# Tuning a minibinder against a bacterial DUF2958 protein

The starting design was a 68-residue minibinder laid against a strand of its target, a bacterial DUF2958 domain-containing protein.

Target: MKLLTQEIKNKLPKLYETESVPLKEKEIVCKFFNPCGAGTWYVVEGQQEEDNFILWGLVDLHEQEFGYFSLKELESIRLPFGLKIERDLHFTDSQVKDFWDRAWPKSLLRGL

Starting binder: MRVLKVQAVKKGPTTYFDVIYRDKNGKIKAARFHLFFPLDLNNDEDVKRLFKHSSLAKKYYLEYKKNQ

This is the structural model for those sequences.
Amino acid sequence: MKLLTQEIKNKLPKLYETESVPLKEKEIVCKFFNPCGAGTWYVVEGQQEEDNFILWGLVDLHEQEFGYFSLKELESIRLPFGLKIERDLHFTDSQVKDFWDRAWPKSLLRGL
Amino acid sequence: MRVLKVQAVKKGPTTYFDVIYRDKNGKIKAARFHLFFPLDLNNDEDVKRLFKHSSLAKKYYLEYKKNQ
Repeated sequence: MKLLTQEIKNKLPKLYETESVPLKEKEIVCKFFNPCGAGTWYVVEGQQEEDNFILWGLVDLHEQEFGYFSLKELESIRLPFGLKIERDLHFTDSQVKDFWDRAWPKSLLRGL
Repeated sequence: MRVLKVQAVKKGPTTYFDVIYRDKNGKIKAARFHLFFPLDLNNDEDVKRLFKHSSLAKKYYLEYKKNQ
């Protein structure tokens, strides 16, 4: 399956386009997950680069952290039994606060 | 924009490339890049891999080095 379809790319705000929206109120456009273990990526913004697509959102691996991640890197992950990172096809309109209230991504945002 | 600090931090299987910068409005901000490869900022091959990861990461890194 494609992680990003053209439809999703058209819906994604460009990097920084949601800058004025409070963090908890930002819309999550799509969700990727590891079907074999830890890893969930809640995508808020994205932008085409020459040979890659850079994404920004909430990354839930060992802890929940906001940041940038690469579509190309996610597509390159190979899991047991030939599985790959998948897009949640049943994901519906959601905001960051629906998944983030349990974690504080504050170490990088606070201390400055 | 002025990049004030960059760093590589490893937490378990994940490596972070962190950038502290002052934006055009004078506010201090941070960006964090999640990498699935190791990063030693003193290793030229690792830095090349970072640049392939993201042109945005490359922009931040080069802006930092320009002012050092």

The binder's Arg32 and His34 formed backbone hydrogen bonds with target Tyr68. Just past that strand, binder Phe36 rested against target Trp41, Glu73, Leu74 and Ile77, while a helical region met target Tyr16, Glu49 and Asn52. All structures and outcomes here were computed, not measured, with a model's interface score standing in for binding. Each trial was compared with the template, the best design up to that point.

## H53V

Binder His53 lay against target Ser70 and hydrogen-bonded to Glu73 and, through its backbone, Asn52. H53V scored above the start and became the template. Valine kept the backbone bond and packed on Glu73, suggesting that a nonpolar contact served better than histidine's hydrogen bond.

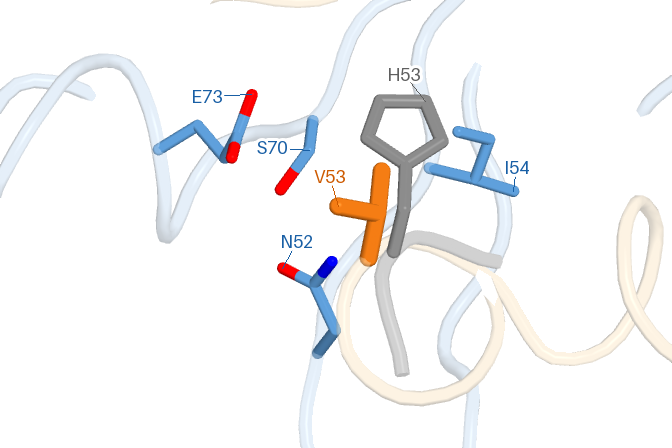
H53V by target Asn52, Ser70 and Glu73, with the old side chain gray, the new one orange and target residues blue. Here and below, any dashes link polar atoms that lie close in one sampled model; the description keeps to bonds found in a majority of the models.

## L4I + V53H

Binder Leu4 had no stable target contact, while Val53 touched Asn52 and Glu73. The pair was inferior by the score and was dropped. Ile4 also stayed clear, and histidine regained its original contacts. Given the previous trial, the reversion was the likelier cause.

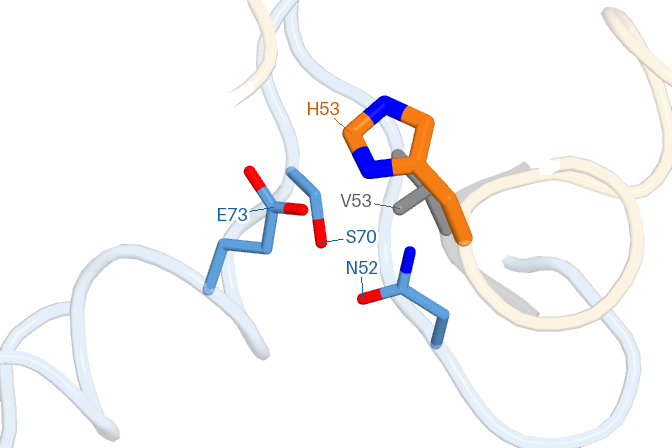
V53H with target Asn52, Ser70 and Glu73.

## F37Y

Binder Phe37 leaned on target Glu73. Tyrosine scored about level, so the template stood. The new ring only grazed Glu73, hinting that this contact mattered little.

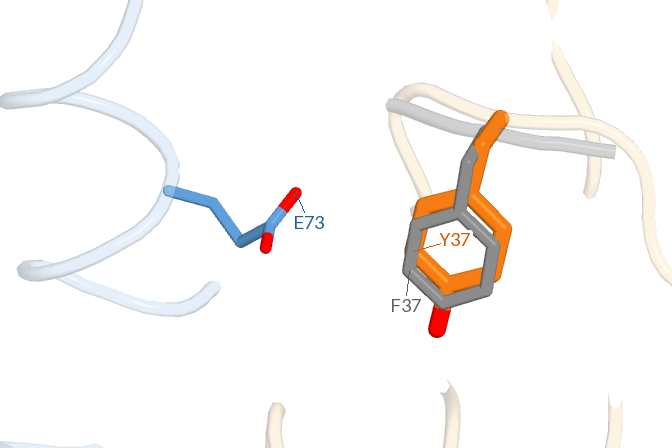
F37Y beside target Glu73.

## L35P

Binder Leu35, in the pairing strand, hardly reached target Glu73. Proline was expected to reduce affinity sharply and was rejected. The model could not place this variant reliably. Proline lacks a backbone NH and probably distorted the strand.

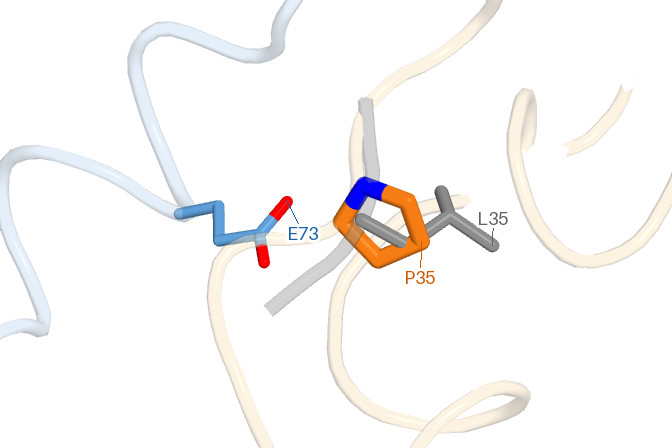
L35P near target Glu73.

## K29R

In the template, binder Lys29 only brushed target Glu19. K29R was expected to enhance affinity and was carried forward. Arginine formed a salt bridge with Glu19, plausibly helped by its longer reach, although binder Lys11 lost one with target Glu65.

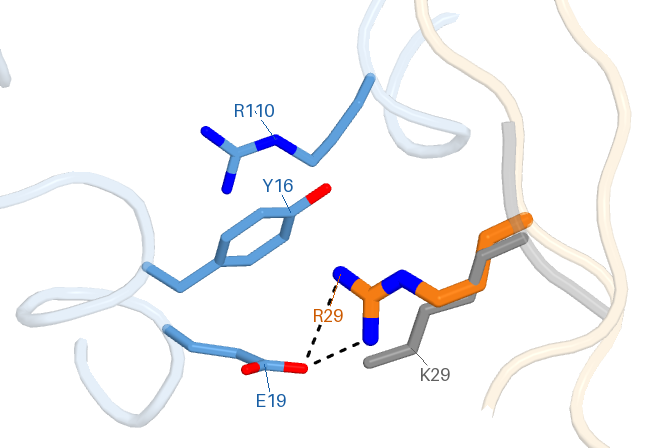
K29R with target Tyr16, Glu19 and Arg110.

## H34F

Binder His34 covered target Val59 and Gly67 while its backbone paired with Tyr68. Phenylalanine was superior by the score and joined the template. It kept those contacts and added Glu65 and Phe66. Glycine has no side chain, so a larger, nonpolar ring probably filled the space above Gly67 better.

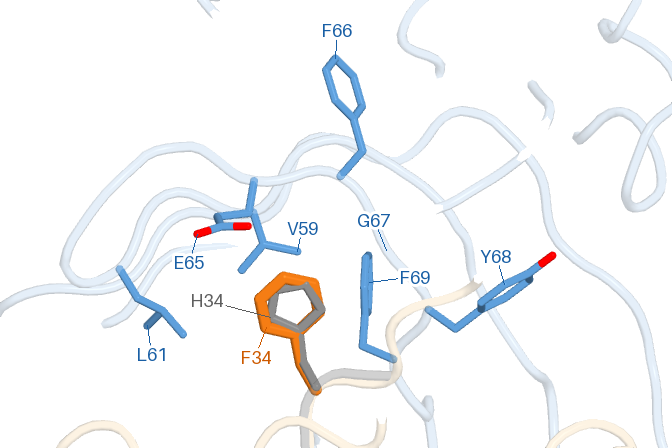
H34F over target Val59, Glu65, Phe66, Gly67 and Tyr68.

## F36Y + Y60W

Binder Phe36 nestled among target Trp41, Leu61, Glu73, Leu74 and Ile77, and binder Tyr60 hydrogen-bonded to target Tyr16. Together the substitutions scored below the template and were discarded. Tyr36 gained a hydrogen bond to Trp41 but lost Leu61, while Trp60 traded the Tyr16 bond for packing on Tyr68. Either a hydroxyl in a greasy pocket or the lost bond could have been responsible.

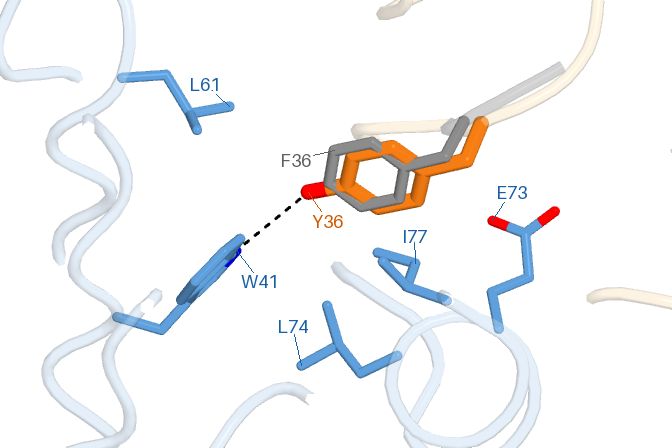
F36Y among target Trp41, Leu61, Glu73, Leu74 and Ile77.

## R32E + V53A

Binder Arg32 formed a salt bridge with target Glu65, and Val53 lay against Glu73. This combination was expected to reduce affinity and was not kept. Both backbone bonds survived, but Glu32 put a negative charge beside Glu65, and Ala53 no longer reached Glu73. Repulsion and lost packing were both plausible costs, and the trial could not separate them.

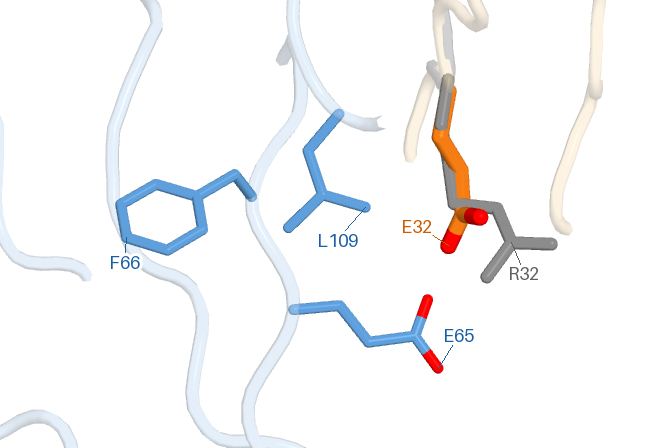
R32E with target Glu65, Phe66 and Leu109.

## L35D

Binder Leu35 had only a marginal contact with target Glu73. Aspartate scored far below the template and was rejected. Its carboxylate sat near that of Glu73, inviting repulsion. Since proline also fared badly, leucine may chiefly have supported the binder's own strand and core.

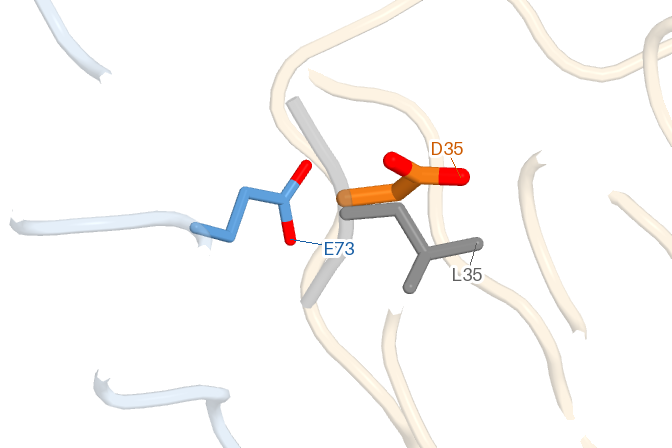
L35D near target Glu73.

## F33I

Binder Phe33, in the pairing strand, lay against target Tyr68. Isoleucine was far inferior by the score and was set aside. It still touched Tyr68, but binder Ser55 and Leu56 lost their backbone bonds to target Glu49, while Val53 gained one to Ser70. Removing the ring may have shifted the neighboring helices.

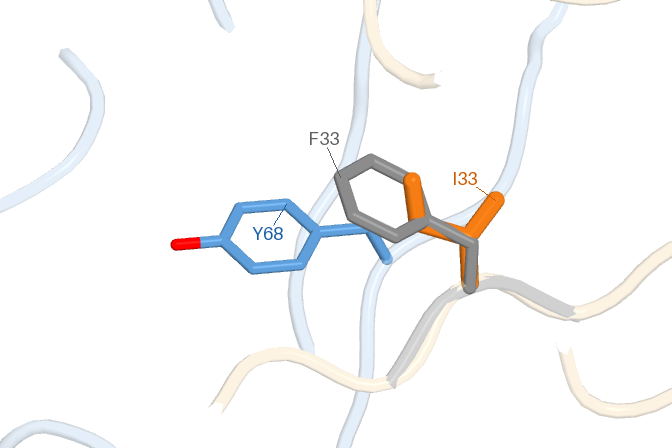
F33I against target Tyr68.

## F37R

Binder Phe37 rested on target Glu73. With arginine the score was essentially unchanged, and phenylalanine stayed. Arg37 made no lasting target contact despite the nearby acid, again suggesting a tolerant loop position.

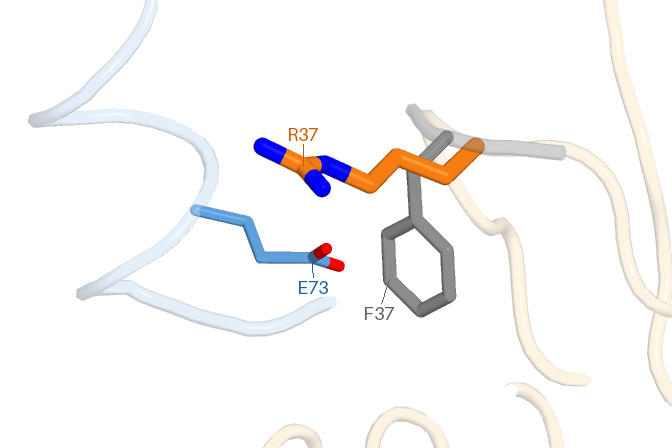
F37R beside target Glu73.

## V53F

Binder Val53 contacted target Asn52 and Glu73. V53F scored on a par with the template, which kept valine. The ring added packing on Ser70, while binder Phe36 lost touch with target Leu74. Nonpolar character seemed to count for more here than extra bulk.

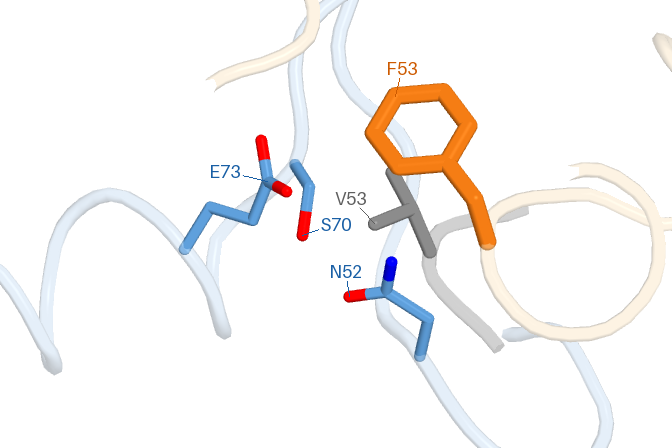
V53F with target Asn52, Ser70 and Glu73.

## F33L

The ring of binder Phe33 met target Tyr68. Leucine was expected to reduce affinity greatly, so the template was retained. Leu33 also reached Tyr68, and the contacts alone did not explain the drop. Like isoleucine, it may have been a poor substitute for a flat aromatic face.

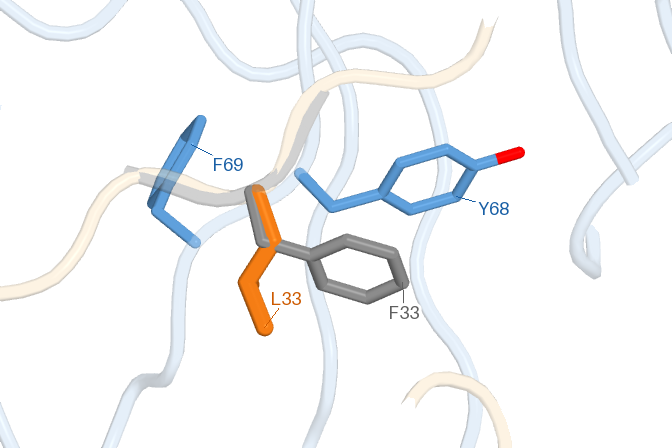
F33L with target Tyr68 and Phe69.

## L56F

Binder Leu56, in the second helix, touched target Tyr68 and bonded to Glu49 through its backbone. L56F scored far below the template and was dropped. The ring packed against Leu15, Glu49 and Tyr68, but both this position and binder Ser55 lost their backbone bonds to Glu49. The extra bulk probably pushed the start of the helix out of position.

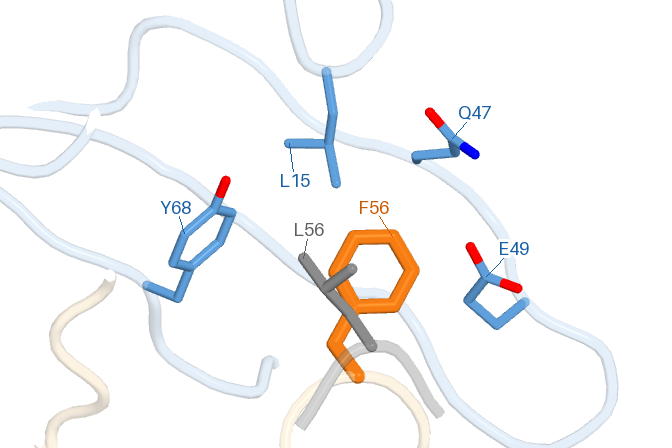
L56F among target Leu15, Gln47, Glu49 and Tyr68.

## F33Y

Binder Phe33 had target Tyr68 as its one steady partner. Tyrosine was much inferior by the score and was not adopted. The Tyr68 contact persisted, but binder Phe36 lost its backbone bond to target Glu73, and Ser55 its packing on Glu49. Aromaticity alone was therefore not enough. All three replacements were consistent with a snug, nonpolar space that matched phenylalanine's shape.

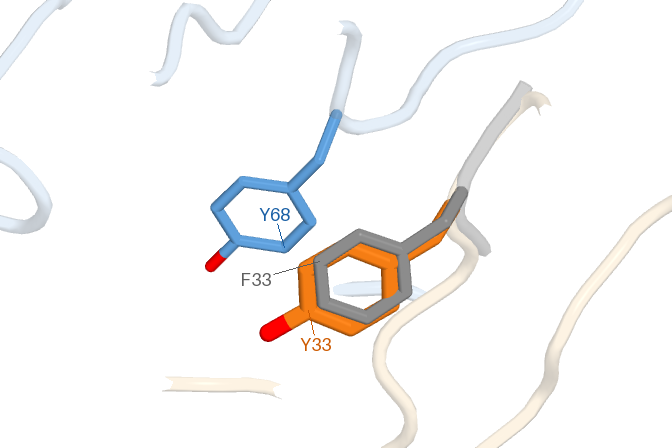
F33Y against target Tyr68.

## V6A + A31P

Binder Val6, in the first strand, made no lasting target contact, and Ala31, in the loop just before the pairing strand, touched target Tyr68. The pair was expected to enhance affinity, and both substitutions entered the template. Ala6 stayed away from the target and Pro31 still met Tyr68, so the contacts offered no clear explanation. Proline may have stiffened the loop, but neither substitution was tested alone.

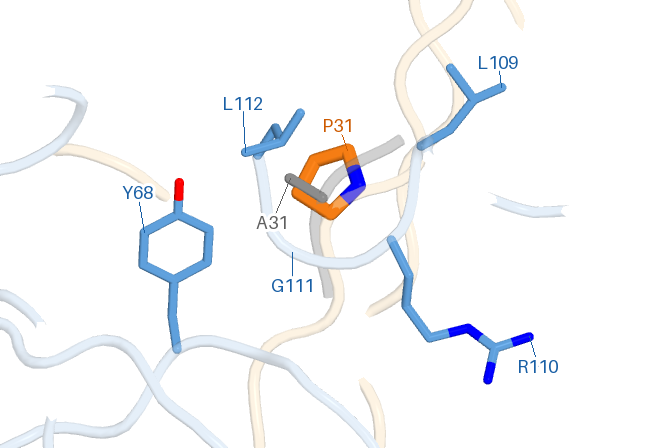
A31P with target Tyr68, Leu109, Arg110, Gly111 and Leu112.

## P31K

Binder Pro31 sat against target Tyr68. Lysine scored below the template, which kept proline. Lys31 retained that packing and added hydrogen bonds to target Tyr16 and Tyr68, yet these apparently did not make up for a more flexible loop or a partly buried charge. This favored proline over lysine without showing that proline caused the preceding gain.

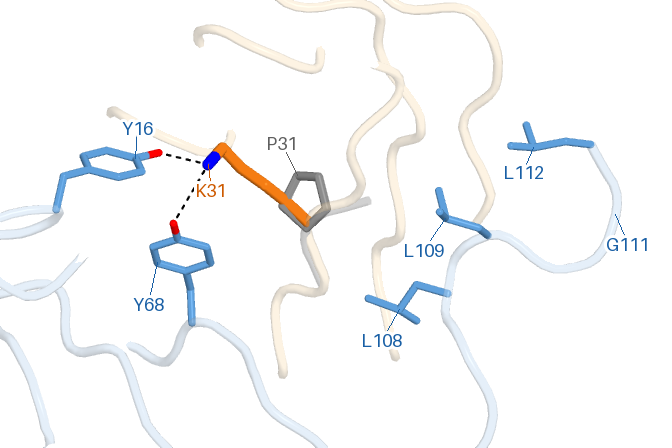
P31K with target Tyr16, Tyr68, Leu108, Leu109, Gly111 and Leu112.

## What this target wants from a binder

The best design carried V6A + K29R + A31P + H34F + H53V. It scored far above the start, with a confidently predicted interface.

Final binder: MRVLKAQAVKKGPTTYFDVIYRDKNGKIRAPRFFLFFPLDLNNDEDVKRLFKVSSLAKKYYLEYKKNQ

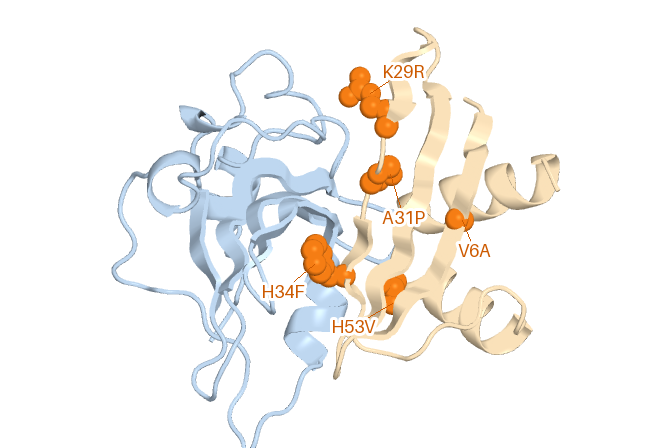
The final complex, with the target pale blue, the binder pale orange and side chains that differ from the start as orange spheres.

The predictions favored a binder strand paired with target Tyr68 through the backbones of positions 32 and 34. Binder Pro31, Phe33 and Leu56 gathered around that tyrosine, and Phe34 covered target Val59 and Gly67. Shape mattered here, since position 33 accepted none of the alternatives to phenylalanine, and position 56 preferred leucine to a ring.

Around this center, the predictions favored arginine at binder position 29 facing target Glu19, and valine or phenylalanine over histidine at 53. Binder Arg32 by target Glu65, Phe36 in the Trp41 pocket and Tyr60 by Tyr16 also looked worth keeping, though each was changed only as part of a pair. Position 37 was tolerant.

The changes to avoid, by these predictions, were proline or aspartate at binder position 35, acidic side chains beside the target's glutamates, and added bulk that disturbed the helix's backbone bonds to target Glu49.